# A minibinder against Fe2+ transport system protein A

The starting design was a helical minibinder of 94 residues, set against Fe2+ transport system protein A from Pleurocapsales.

Starting design: SEKEEERQRKVRNLVGRIMQPIQQGDEKLALSAVDNLRKEYPNASKKLVKKLRKLVKKTMKIKNSGKYDEDVFFDAEDKIYDAAEEIFKDLEKQ

Target: MLTQGFTVQYSPLDFLATKTQGVIMAIRNKDERVVKKLLAMGVHKGMHITLEQRFPSFLIKVGRTRIAIDRDIARSIKVRVIGK

This is the structural model for those sequences.
């Protein structure tokens, strides 16, 4: 397979089906306070993340921590999918 | 709300149909998703659809130049997401 650069598929967390596992590749939010708050909760680049629930809110598991987030935050988390 | 959830589903679907071909280097398929938009939504603003089309072409130009990295990808995705959302919000006002 010929690759001319970027070969890994990345997706915003809010696009994922439930029970999808991935690795956080970036957190991109215009509000640096949101980024710092996520970091303080252990949500940062390199962490494994599982989307456990989409409704009534996005419930994610990062490390041993479960966190409820809204759609804007979920969109900000860019994930490389590794499986279910 | 039900209306907002429906809009977000449309936005995710369109963005996915654009970004997956971009990742694969398939400009024709990415542009097809944009060009078919007015067939699915005849009242979609021509101006806003053209803006989205230009974003896709610009992203592919950067990718083909070999300057495409993680930051460029995420910036393009965010801009395409915003442009797609603008299209569907505009449709709701009609």
């Amino acid at each position: 397979m010929l690759t001319q650069g970027f070969t890994v598929q990345y997706s915003p967390l809010d696009f994922l089906a439930t029970k999808t596992q991935g690795v956080i590749m970036a957190i991109r939010n215009k509000d640096e306070r949101v980024v710092k708050k996520l970091l303080a909760m252990g949500v940062h680049k390199g962490m494994h993340i599982t989307l456990e629930q989409r409704f009534p809110s996005f419930l994610i598991k990062v490390g041993r921590t479960r966190i409820a987030i809204d759609r804007d935050i979920a969109r900000s988390i860019k994930v490389r999918v590794i499986g279910k | 709300s039900e209306k907002e959830e429906e809009r977000q589903r449309k936005v995710r679907n369109l963005v996915g149909r654009i970004m997956q071909p971009i990742q694969q280097g398939d400009e024709k398929l990415a542009l097809s998703a944009v060009d078919n938009l007015r067939k699915e939504y005849p009242n979609a603003s021509k101006k806003l659809v053209k803006k989205l089309r230009k974003l896709v072409k610009k992203t592919m130009k950067i990718k083909n130049s070999g300057k495409y990295d993680e930051d460029v990808f995420f910036d393009a995705e965010d801009k395409i997401y915003d442009a797609a959302e603008e299209i569907f919000k505009d449709l709701e006002k009609q």

The binder's helix 4 lay across the target's Tyr10, Pro12 and Ala26 and brought acidic side chains to its Arg28, Arg75 and Lys78. Helix 1 met the target's Phe15 and Arg71, and a binder loop reached its Phe6. All structures and binding outcomes here were computational predictions, and none was measured. Each mutant carried one substitution and was compared with the working design, the best found up to that point.

## The contact faces of helices 4 and 1

The first substitution was Phe74 to Glu in helix 4, where the ring had rested among the target's Tyr10, Ala26, Arg28 and Lys78. The modelled interface deteriorated sharply, and the mutant could not be placed reliably. Despite the positive charges nearby, this site probably needed a broad nonpolar surface, and burying a carboxylate is costly.

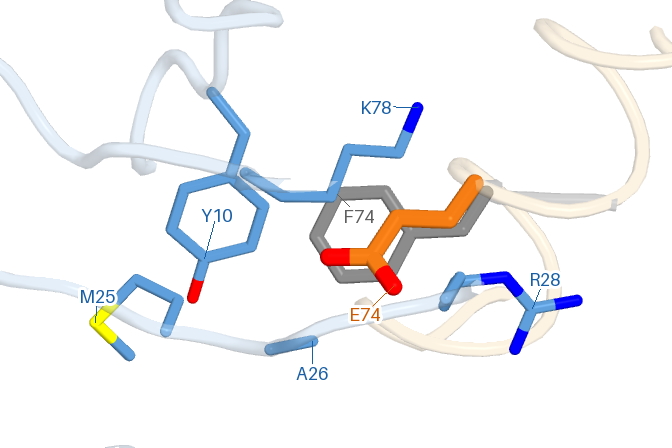
Phe74 to Glu, laid onto the earlier pose by target Tyr10, Ala26, Arg28 and Lys78, with the old side chain gray, the new one orange and target residues blue. In every panel, a dashed line is a polar contact in that particular model; only those that persist from model to model count as bonds in the text.

Next door, Asp75 to Leu replaced an acid that only grazed the target's Arg28. The modelled interface deteriorated, leaving no dependable binding arrangement. Charges attract over a distance, so the aspartate may have contributed more than its slight contact suggested.

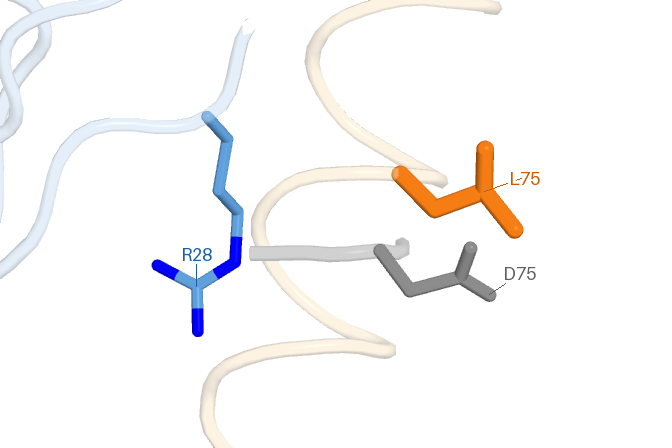
Asp75 to Leu beside target Arg28.

Phe73 to Thr, also in helix 4, exchanged a ring that lay against the target's Phe6. This mutant's modelled interface deteriorated. Threonine touched the target's Tyr10 instead, and the binder's Glu70 lost its contact there, although its Gln8 gained a hydrogen bond to target Arg71. The small polar side chain was probably a poor replacement for aromatic packing.

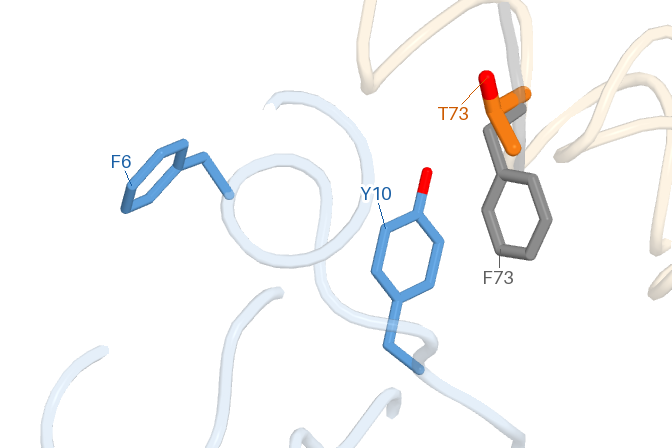
Phe73 to Thr with target Phe6 and Tyr10.

In helix 1, Arg12 to Asp reversed the charge of a residue that leaned on the target's Phe15, close to its like-charged Arg54 and Arg71. The modelled interface deteriorated severely, and no convincing pose emerged. Arginine's long side chain can cover an aromatic ring, which apparently mattered more than relieving repulsion.

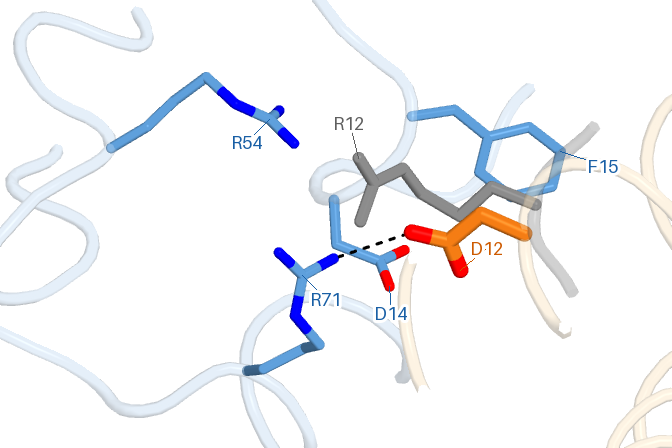
Arg12 to Asp near target Phe15, Arg54 and Arg71.

## The start of helix 4 and neighbouring helix 3

Glu70 to Phe altered a helix 4 residue resting on the target's Tyr10. The modelled interface was essentially unchanged in quality. The ring reached both Tyr10 and Met25 of the target, but the binder shifted, and its Phe74 gained target Ser11 and Pro12 while losing Ala26. Gains and losses seemed to cancel, and the working design kept its glutamate.

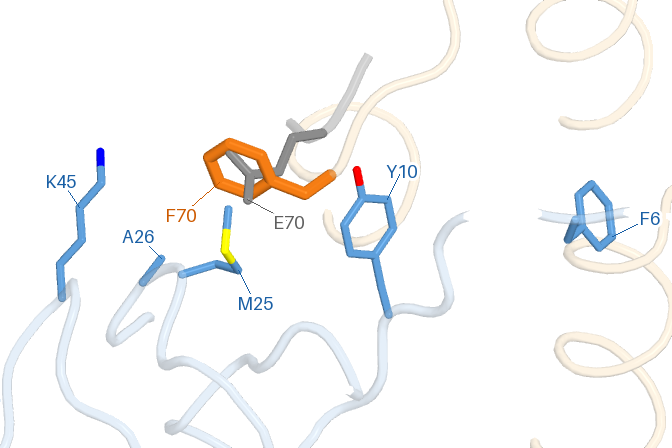
Glu70 to Phe near target Tyr10, Met25 and Ala26.

Glu70 to Ala shortened the same Tyr10-facing side chain to a methyl group. Here the modelled interface deteriorated, and the binder's placement became uncertain. Alanine was probably too short to cover the tyrosine.

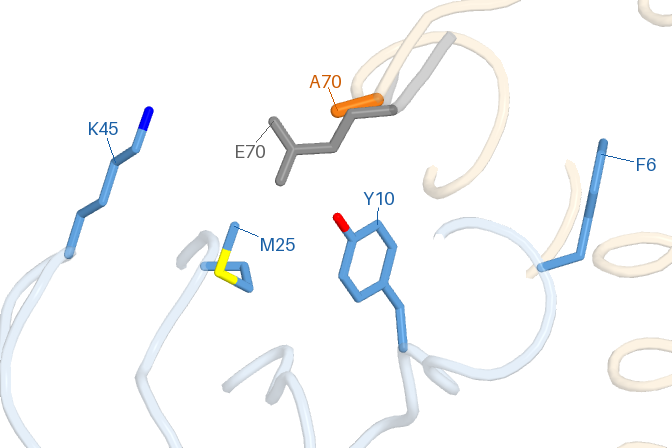
Glu70 to Ala near target Tyr10 and Met25.

Glu70 to Val offered that tyrosine a small branched side chain. The modelled interface held level, and the substitution was not kept. Valine preserved the contact, while the salt bridge to target Arg28 passed from the binder's Asp71 to its Asp75. Position 70 thus seemed to need some bulk, but not a charge.

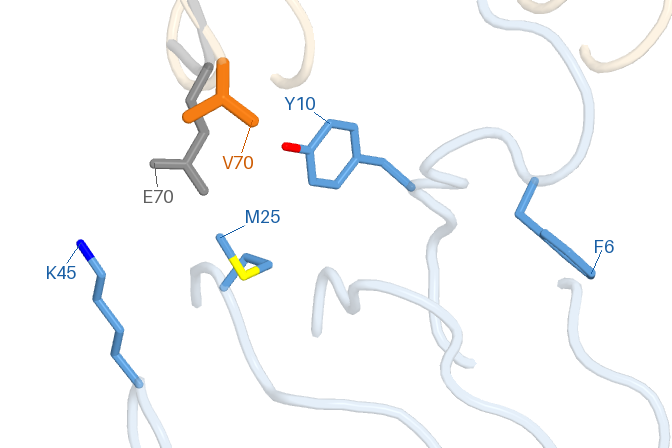
Glu70 to Val near target Tyr10 and Met25.

Lys63 to Val changed a helix 3 residue with no lasting target contact. The modelled interface deteriorated. Valine made no steady contact either, so the contacts did not explain the result, though valine's low helix propensity may have played a part.

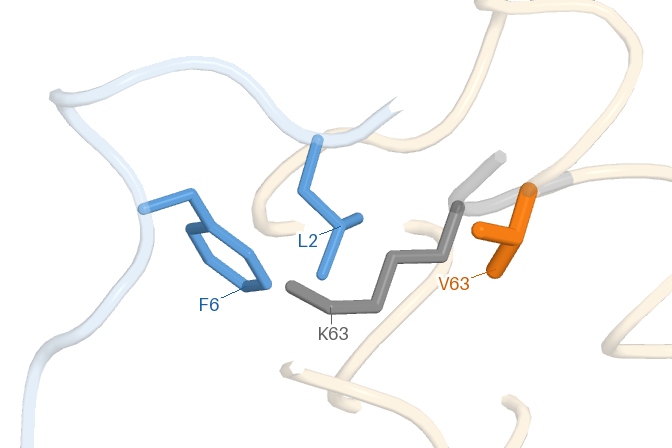
Lys63 to Val, shown with target Leu2 and Phe6.

## Around the target's Phe15 and Phe6

Tyr81 to Pro replaced a helix 4 residue that hydrogen-bonded to the target's Asp14 and lay against its Phe15 and Arg75. A steep deterioration of the modelled interface followed, with no trustworthy pose. Proline could not supply the tyrosine's contacts and, lacking a backbone NH, probably disturbed the helix too.

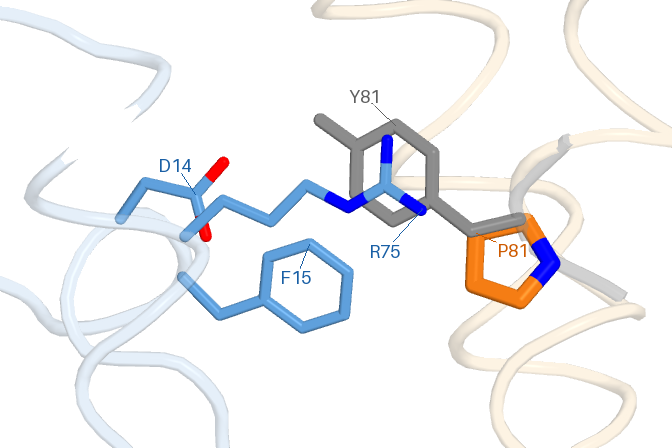
Tyr81 to Pro, laid onto the earlier pose near target Asp14, Phe15 and Arg75.

Val15 to Ile added one carbon to a helix 1 side chain touching the target's Phe15. The modelled interface improved, and this mutant became the working design. Isoleucine kept the contact and plausibly filled the space more snugly. Elsewhere, the binder's Glu4 gained a salt bridge to target Arg71 and its Tyr81 settled against Asp14, while its Glu77 left Pro12.

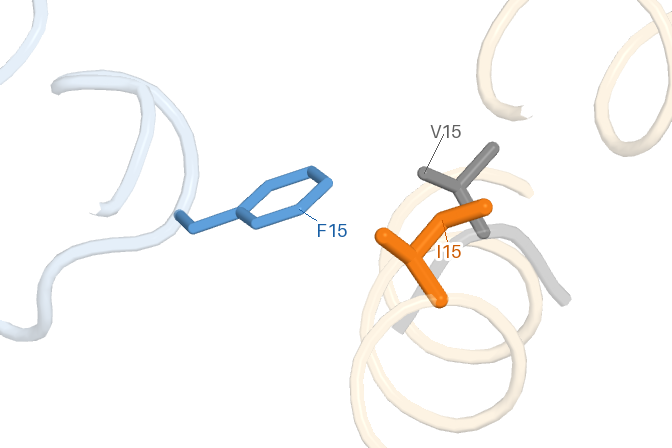
Val15 to Ile against target Phe15.

Phe73 to Tyr added a hydroxyl to a ring that now contacted both Phe6 and Tyr10 of the target. The modelled interface deteriorated markedly. Tyrosine only brushed the target's Val8 and Tyr10, and the binder's Tyr81 lost its hold on target Asp14. Together with the threonine result, this suggested that position 73 preferred a wholly nonpolar ring.

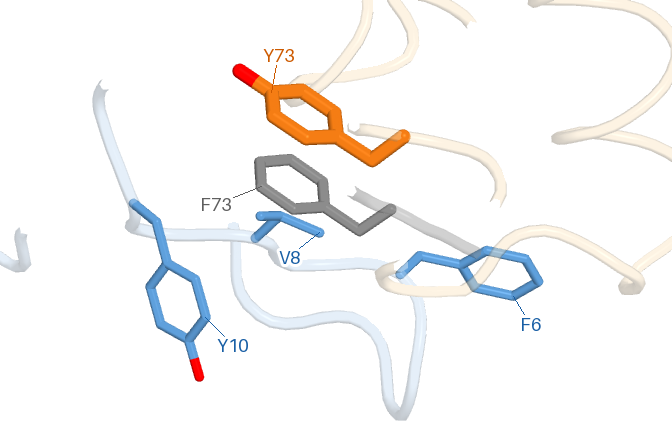
Phe73 to Tyr with target Phe6, Val8 and Tyr10.

In the binder's loop, Tyr68 to Gly changed a residue that met the target's Phe6 through both packing and a backbone-to-backbone hydrogen bond. The modelled interface deteriorated greatly, and no reliable arrangement was found. Glycine can still make backbone bonds, so the lost ring and a floppier loop were the likelier causes.

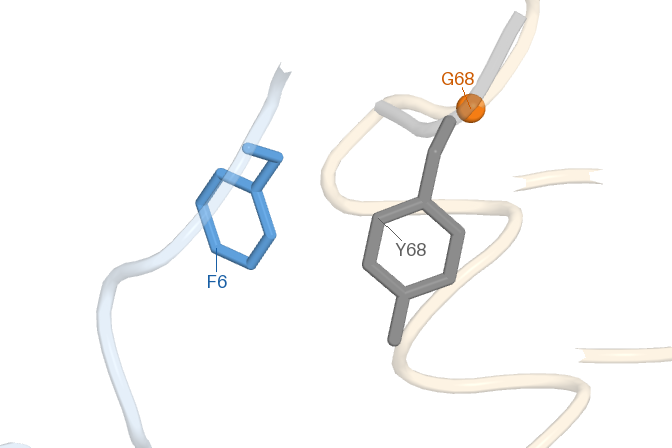
Tyr68 to Gly, laid onto the earlier pose beside target Phe6.

Tyr81 to Trp enlarged the ring that sat among the target's Pro12, Asp14, Phe15 and Arg75 and hydrogen-bonded to Asp14. The result was a large deterioration of the modelled interface. Tryptophan touched the same residues without making the hydrogen bond, and the binder's Phe73 came away from target Phe6 and Tyr10. Extra bulk apparently could not replace a polar partner for Asp14.

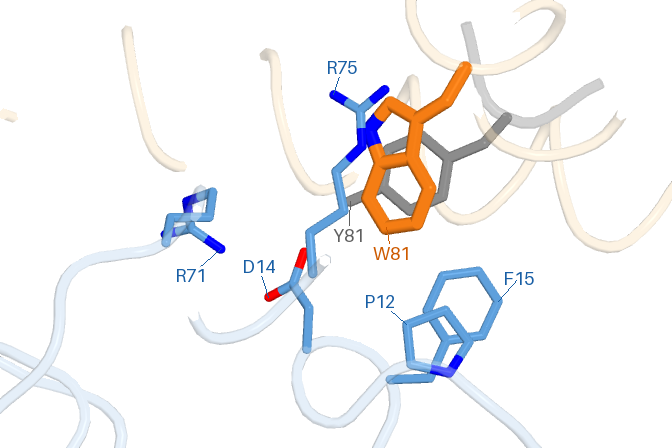
Tyr81 to Trp among target Pro12, Asp14, Phe15 and Arg75.

Gln23 to Arg altered a helix 1 residue that touched the target's Thr7 and Gln9 and hydrogen-bonded to the backbone of its Val8. The modelled interface deteriorated heavily, with the binding position left unresolved. The longer, charged arginine probably could not reproduce the amide's fit against that backbone.

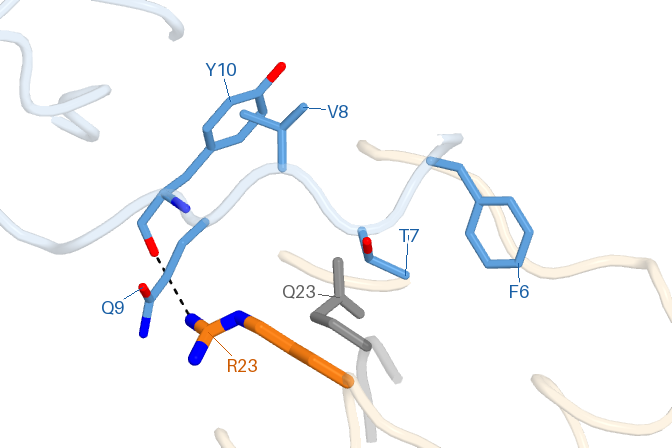
Gln23 to Arg beside target Thr7, Val8 and Gln9.

## The charged patch and the Tyr10 surface

Asp82 to Asn neutralized a helix 4 acid that formed a salt bridge with the target's Arg75. The modelled interface deteriorated drastically, and the mutant had no credible pose. Because the two side chains are nearly the same shape, the lost charge was the likely cause.

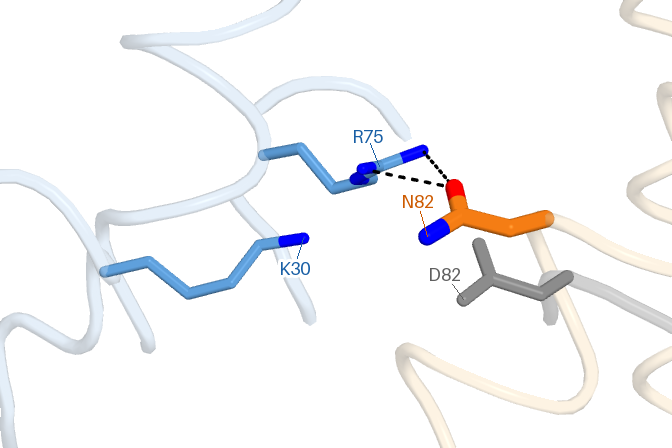
Asp82 to Asn near target Lys30 and Arg75.

Tyr81 to Arg returned to the residue that hydrogen-bonded to the target's Asp14 and touched its Pro12, Phe15 and Arg75. The modelled interface improved greatly, and the mutant became the working design, with Ile15 retained. Arginine formed a salt bridge with Asp14 and still lay against Phe15 and Arg75, while the binder's Phe74 gained target Met25. Pairing with Asp14, which neither proline nor tryptophan achieved, seemed to outweigh the nearby positive charges of target Arg71 and Arg75.

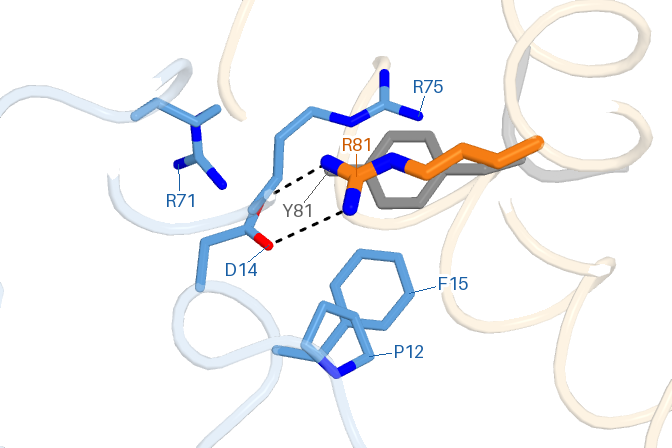
Tyr81 to Arg among target Asp14, Phe15, Arg71 and Arg75.

Gln8 to Phe replaced a helix 1 residue resting against the target's Arg71. The modelled interface neither improved nor deteriorated appreciably, so glutamine stayed. The ring added contacts with target Asp14 and Phe15, but the binder's Asp71 lost its salt bridge to target Arg28, which may have offset them.

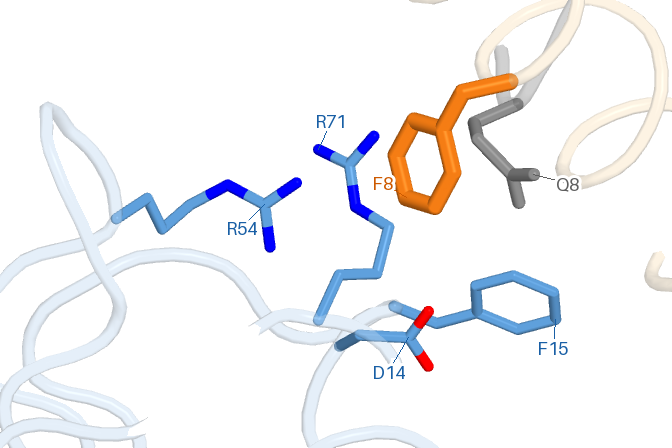
Gln8 to Phe near target Asp14, Phe15 and Arg71.

Glu70 to Leu changed a side chain that by now both touched and hydrogen-bonded to the target's Tyr10. The modelled interface improved, and leucine was kept. It retained the packing without the hydrogen bond. Leucine plausibly covered the tyrosine better than alanine or valine, without the shift that phenylalanine brought, although those had been tried in an earlier working design.

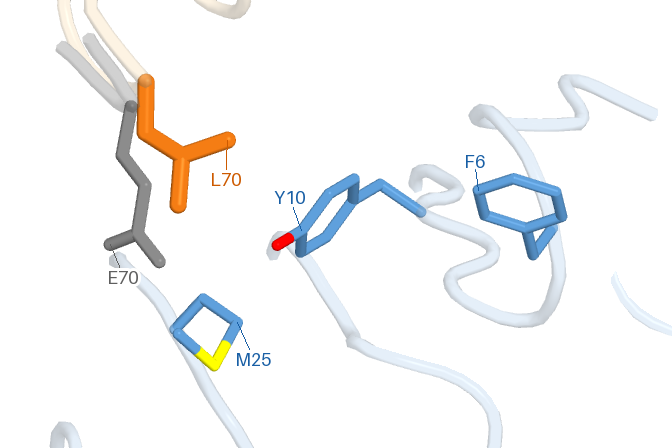
Glu70 to Leu near target Tyr10 and Met25.

## What the target wanted

The best design combined Val15 to Ile, Tyr81 to Arg and Glu70 to Leu. Its modelled interface was confidently predicted and greatly improved over the start.

Final design: SEKEEERQRKVRNLIGRIMQPIQQGDEKLALSAVDNLRKEYPNASKKLVKKLRKLVKKTMKIKNSGKYDLDVFFDAEDKIRDAAEEIFKDLEKQ

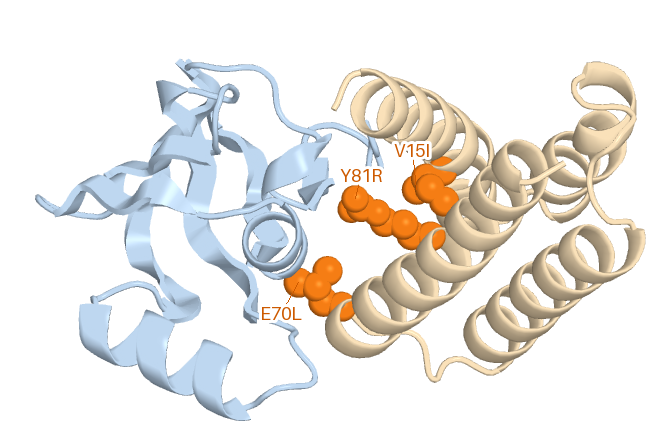
The final complex, with the target pale blue, the binder pale orange and side chains that differ from the start as orange spheres.

The predictions favored nonpolar cover for the target's exposed rings. The binder's Phe74 and Leu70 lay over the Tyr10 surface, while its Ile15 and the long side chain of its Arg12 met Phe15. Beside this packing, they favored the binder's acids Asp71, Asp75, Asp78, Asp82 and Glu85 facing the target's Arg28, Arg75 and Lys78, with its Glu5 paired to Arg71. At binder position 81 they preferred arginine, a long, positive partner for the target's Asp14.

The predictions also favored leaving the binder's Gln23, Lys63, Tyr68 and Phe73 alone, although none was among the final design's main contacts. They disfavored acids at binder positions 12 and 74, loss of charge at 75 or 82, a very small side chain at 70, a hydroxyl-bearing one at 73, and proline or tryptophan at 81.